# Design review: a minibinder against ApaG

The target is protein ApaG.

Target sequence: MINSPRVCIQVQSVYIEAQSSPDDERYVFAYTVTIRNLGRAPVQLLGRYWLITNGHGRETEVQGEGVVGVQPRIAPGEEYQYTSGAVIETPLGTMQGHYEMIDENGDAFTIDIPVFRLAVPTLIH

Starting binder sequence: SYKELNEEELEELAKEGFKEVQKAIGDPEVELEKVIVIFELNQYVIIFYLVDGEVWVVIASVDENGNTKIELVQKVDEFLASP

The two are predicted to dock like this:
Amino acid sequence: MINSPRVCIQVQSVYIEAQSSPDDERYVFAYTVTIRNLGRAPVQLLGRYWLITNGHGRETEVQGEGVVGVQPRIAPGEEYQYTSGAVIETPLGTMQGHYEMIDENGDAFTIDIPVFRLAVPTLIH
Amino acid sequence: SYKELNEEELEELAKEGFKEVQKAIGDPEVELEKVIVIFELNQYVIIFYLVDGEVWVVIASVDENGNTKIELVQKVDEFLASP
């Protein structure tokens, strides 16, 4: 039985107030993804899938080749980081999905992206 | 591991970022109306510019020694269109 390559995903996000317009139901976020290759062989990211869910439960799917215009090859013990943006119609929502990858032999596998929140900061008195 | 830039270093990076916006527009004489906001998110510095009535985003990375690299230059609408 062959084990899958070991890749870890972390995501952090920030609300971009200056580009947002709550009156227009426009909430802008930036997020940084860290993709760490914990395996012993190189891997390459070929594609991405996102499921974006807003606070009304409306889902939007994104499917595309690469990330930020590249299909990065990640050496063993190395990481790849990138920052991208998203817009949702509510002050709270989520993103989740997966990356489509290939291993050193050119065999395809997927890596899940754990769900994370897109949220306007809330101050409580 | 990355260096947190001080105010002077952020200002210098913002000037570098604007030069890259000028290149992307193809007009070295276009004027910066203002830097709208600078965000820091891990090793990334994200800068929003108002230029000729349009908003541009520049993303730079900072290494452990404080060296910077421009990673992205886009109109904000293009940046947001490709999650």

All structures and effects on binding described here come from computation rather than experiment.

## 1. F48→S, V76→L and P83→S

In the starting binder, F48 rests against target I16 and Q19, and V76 also meets Q19. Binder P83 touches target I52 and V62, and its backbone hydrogen-bonds to R48. Together, the substitutions are predicted to impair binding severely. No reliable pose emerges; losing two nonpolar rings may be responsible, but neither loss is tested alone.

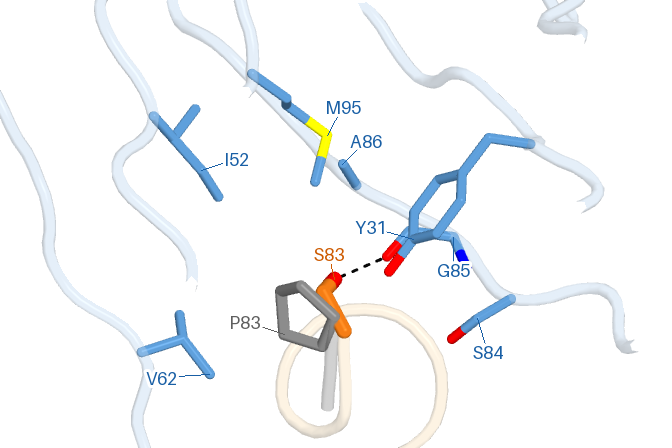
P83→S near target I52 and V62, with the old side chain gray, the new one orange and target residues blue. Dashes in these pictures mark polar contacts in a single prediction; some don't hold up in repeat predictions, and the text doesn't count them.

## 2. V37→F

V37, on the binder's first strand, only grazes target A18. The candidate ranks worse than the starting design. Its placement is uncertain, though a phenyl ring may be too bulky here.

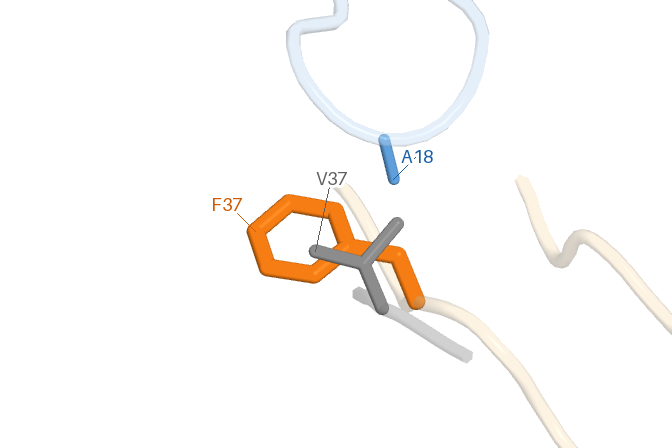
V37→F beside target A18.

## 3. L41→I and F79→V

Binder L41 contacts target Q12, Y31 and T32, while F79 lies against target S84 and G85. Predicted affinity is about unchanged, and the starting design remains the current lead.

The pose shifts: I41 meets target Q10 and Q12, while V79 touches target T83 and S84 and makes a backbone hydrogen bond to S84. Elsewhere, gains at target V14 and Q10 may offset losses at I16 and Q81.

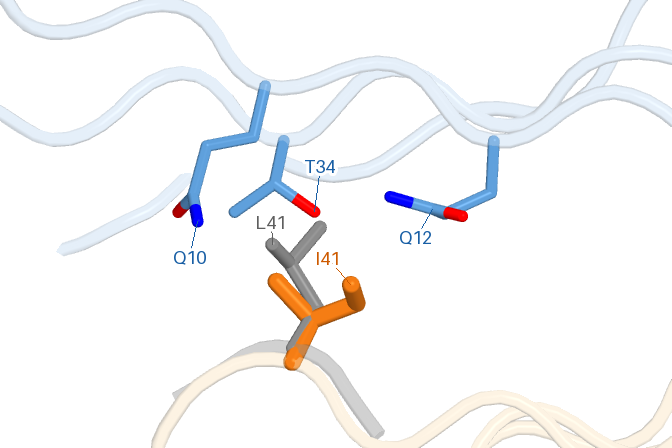
L41→I near target Q10 and Q12, with the old binder superimposed on the new pose.

## 4. F39→R, L41→P and V55→A

Binder F39 covers target V14 and I16, L41 meets target Q12, Y31 and T32, and V55 brushes target Q19. This combination is predicted to diminish binding and yields no dependable pose. Proline may disrupt the first strand, and charged arginine may suit the nonpolar patch poorly, but the effects cannot be separated.

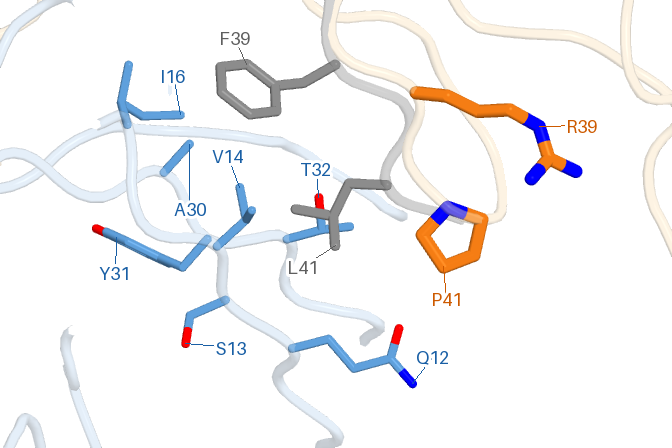
L41→P and F39→R overlaid on the earlier pose, near target Q12, V14, I16 and T32.

## 5. F39→W

Tryptophan replaces the binder's phenyl ring on target V14 and I16. Predicted affinity falls. With no trustworthy pose, a poor fit for the larger double ring is only a guess.

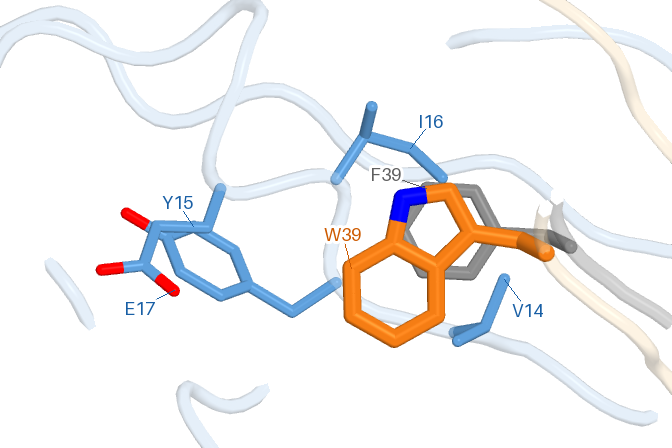
F39→W near target V14, Y15, I16 and E17.

## 6. Y44→F

Y44, on the binder's second strand, sits against target T32, Q81 and Y82 and hydrogen-bonds to the backbone of the latter two. Removing its hydroxyl is predicted to boost binding greatly, and this candidate becomes the current lead.

F44 gives up the hydrogen bonds, keeps the packing and adds target T83. A hydroxyl must shed water to enter an interface, and its bonds here may not repay that cost.

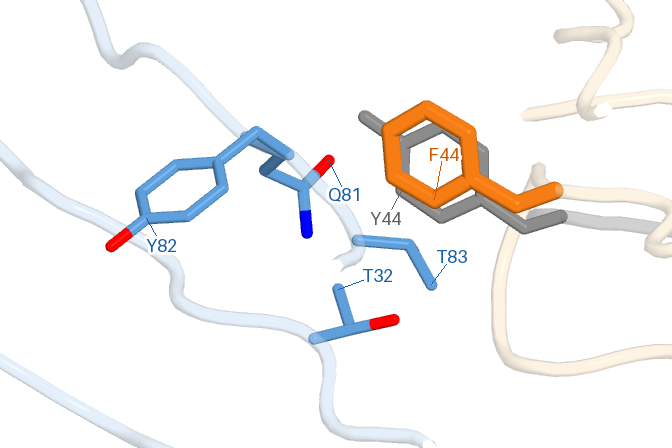
Y44→F among target T32, Q81, Y82 and T83.

## 7. F48→Y

This substitution adds a hydroxyl to the second-strand ring that touches target I16 and Q19. The candidate ranks far worse than the current lead. Y48 keeps both partners and binder V37 gains contact with target A18, so the contacts do not explain the drop. An unsatisfied hydroxyl is one possibility.

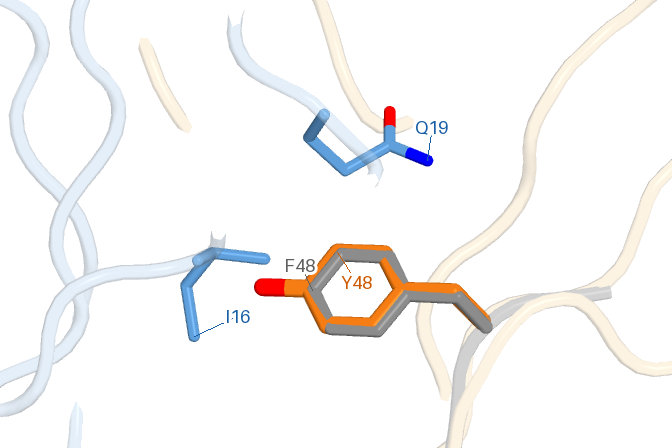
F48→Y beside target I16 and Q19.

## 8. F39→Y

Here the hydroxyl goes onto binder F39, which lies over target V14 and I16. Predicted affinity rises, and Y39 joins F44 in the current lead.

Y39 retains target I16 and hydrogen-bonds to the backbone of E17 and A18. Binder L41 now reaches target S13 and V14, and V37 settles against target A18. Tyrosine probably helps by finding polar partners without the breadth of tryptophan.

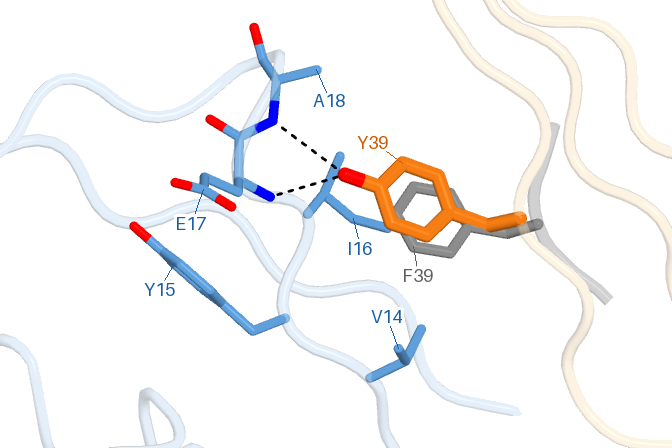
F39→Y alongside target V14, I16, E17 and A18.

## 9. L80→V

L80, in the binder's second helix, nestles against target V28, G85 and V87. Valine is predicted to diminish binding sharply, and no convincing complex is obtained. Its branching next to the backbone is unfavorable in helices and may distort this segment.

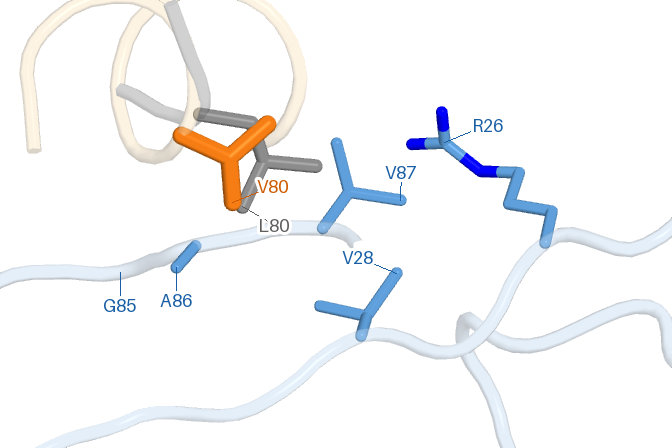
L80→V near target V28, G85 and V87.

## 10. L80→Y

Tyrosine replaces the same leucine on target V28, G85 and V87. Predicted affinity falls steeply. Y80 touches the same residues, leaving the result unexplained by contacts, although a rigid, polar-tipped ring may fit this nonpolar surface badly.

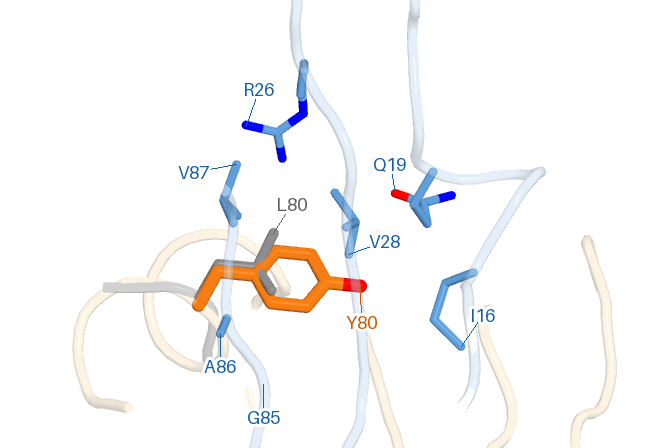
L80→Y with target V28, G85, A86 and V87.

## 11. S82→Q

Binder loop residue S82 hydrogen-bonds through its backbone to target S84. The candidate ranks level with the current lead, so serine stays. Q82 makes the same bond, suggesting that the side chain matters little.

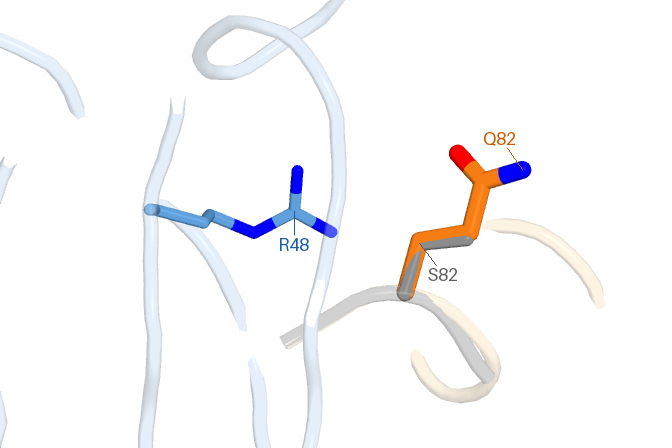
S82→Q near target R48.

## 12. Y39→F, L80→Y and P83→F

Binder Y39 touches target I16 and bonds to the E17 and A18 backbone, while L80 covers target V28, G85 and V87. Binder P83 engages target R48, I52 and V62. The candidate ranks far worse and cannot be placed reliably. F39 and Y80 each rank worse in single comparisons, which may suffice as an explanation; the effect of F83 is unknown.

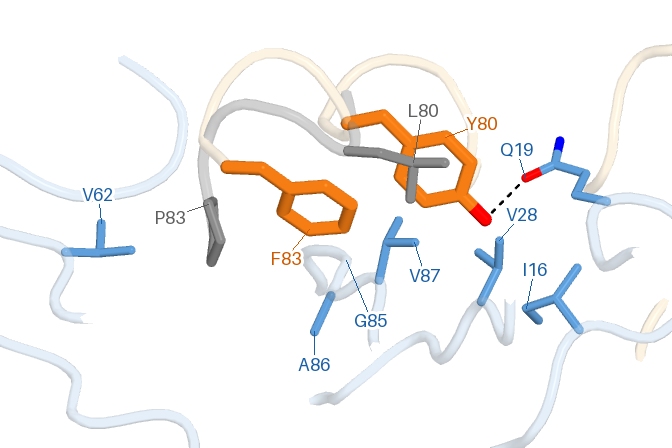
P83→F and L80→Y near target V28, V62, G85 and V87.

## 13. N42→L and F79→W

Binder loop residue N42 hydrogen-bonds to target Q12, and helical F79 lies on target S84 and G85. The pair is predicted to improve binding greatly, and both substitutions enter the current lead.

L42 trades the hydrogen bond for packing against target Q12 and T32, while W79 keeps its partners and extends to target A30. Binder D77 gains a salt bridge to target R26, and S82 loses its bond to target S84. Broader nonpolar contact is a plausible cause, with the target's small alanine and glycine leaving room for an indole ring. Neither substitution can be credited alone.

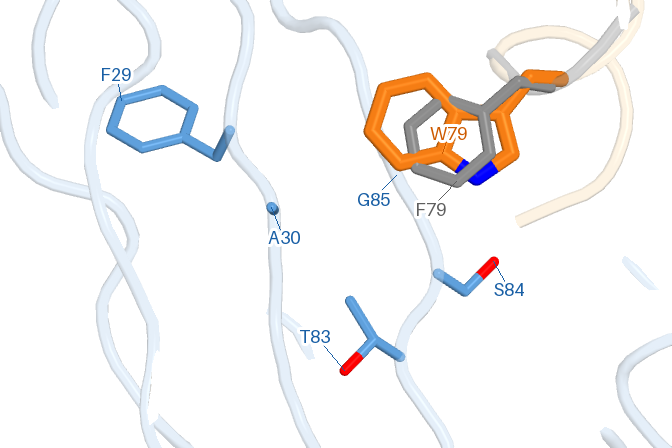
F79→W near target A30, S84 and G85.

## 14. V37→A, I59→V and D77→E

Binder V37 contacts target A18, third-strand I59 contacts target T83, and D77 pairs with target R26. Predicted affinity rises, and all three substitutions carry forward.

A37 now only skims target A18, which binder Y39 packs against instead. V59 and E77 preserve their predecessors' contacts. Smaller strand residues may let the surfaces settle together, or glutamate may reach the arginine more comfortably; the contributions remain unresolved.

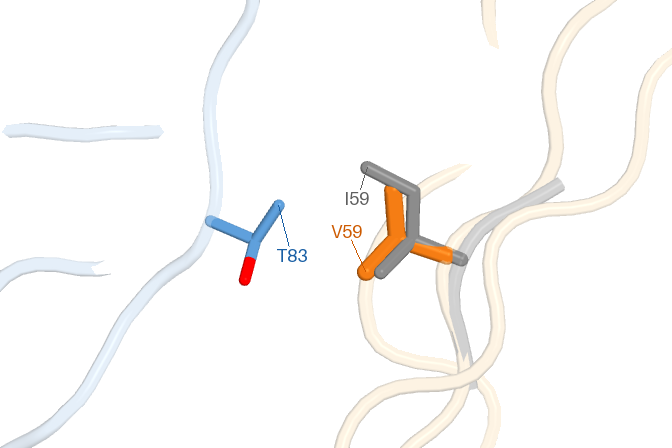
I59→V beside target T83.

## 15. E77→G

Glycine removes the binder side chain that forms the salt bridge to target R26. Predicted binding hardly changes, and the current lead keeps E77. G77 has no persistent target contact, so the bridge appears to add little, perhaps because water competes for both charges.

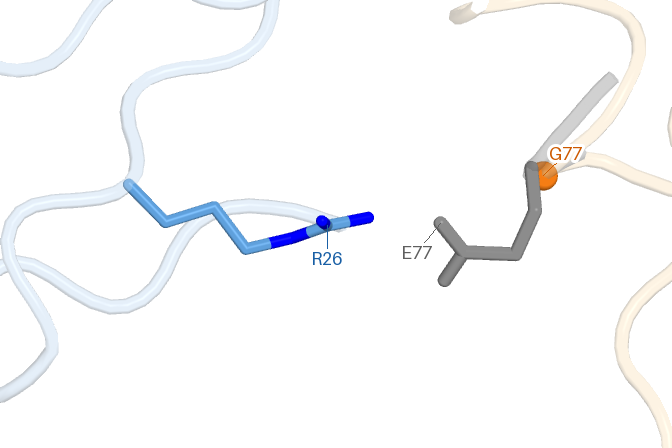
E77→G beside target R26.

## 16. L80→A

In the current lead, L80 touches target V28, G85, A86 and V87. The alanine candidate ranks about the same, and leucine is retained.

A80 packs only against target V87 but forms a hydrogen bond to it, backbone to backbone, while binder P83 gains target Y31. These additions may offset the lost packing. Alanine and leucine both favor helices, so shape and backbone preference may matter more than size, although valine and tyrosine are assessed in an earlier lead.

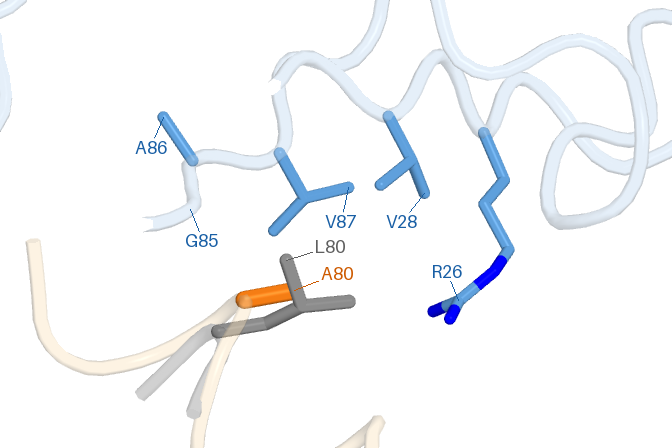
L80→A near target V28, G85, A86 and V87.

## What the predictions favor against ApaG

Candidate 14 is the best overall and ranks far better than the start, with a confidently modelled interface. It carries V37→A, F39→Y, N42→L, Y44→F, I59→V, D77→E and F79→W.

Final binder sequence: SYKELNEEELEELAKEGFKEVQKAIGDPEVELEKVIAIYELLQFVIIFYLVDGEVWVVVASVDENGNTKIELVQKVEEWLASP

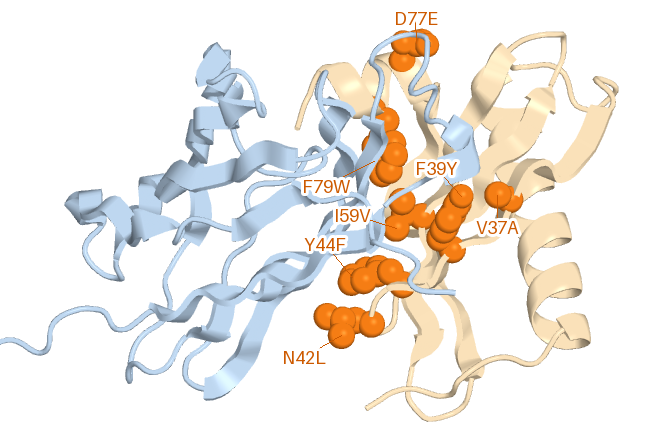
The whole final complex, with the target pale blue, the binder pale orange and side chains that differ from the start as orange spheres.

The predictions favor a largely nonpolar binder face with each aromatic matched to its site. Phenylalanine is preferred at binder 44, against target T32 and Q81 through T83, and at 48, against target I16 and Q19. Tyrosine is preferred at 39, where it reaches the backbone of target E17 and A18.

Around these rings, binder L41 spans the target's strands, I46 and V59 meet target T83, and P83 covers target I52 and V62. Binder L42 and W79 are favored as a pair, and A37, V59 and E77 as a group. Position 80 accepts leucine or alanine, while the charge at 77 and the side chain at 82 seem to matter little.

The predictions argue against tyrosine at binder 44 or 48, tryptophan at 39, phenylalanine at 37, and valine or tyrosine at 80.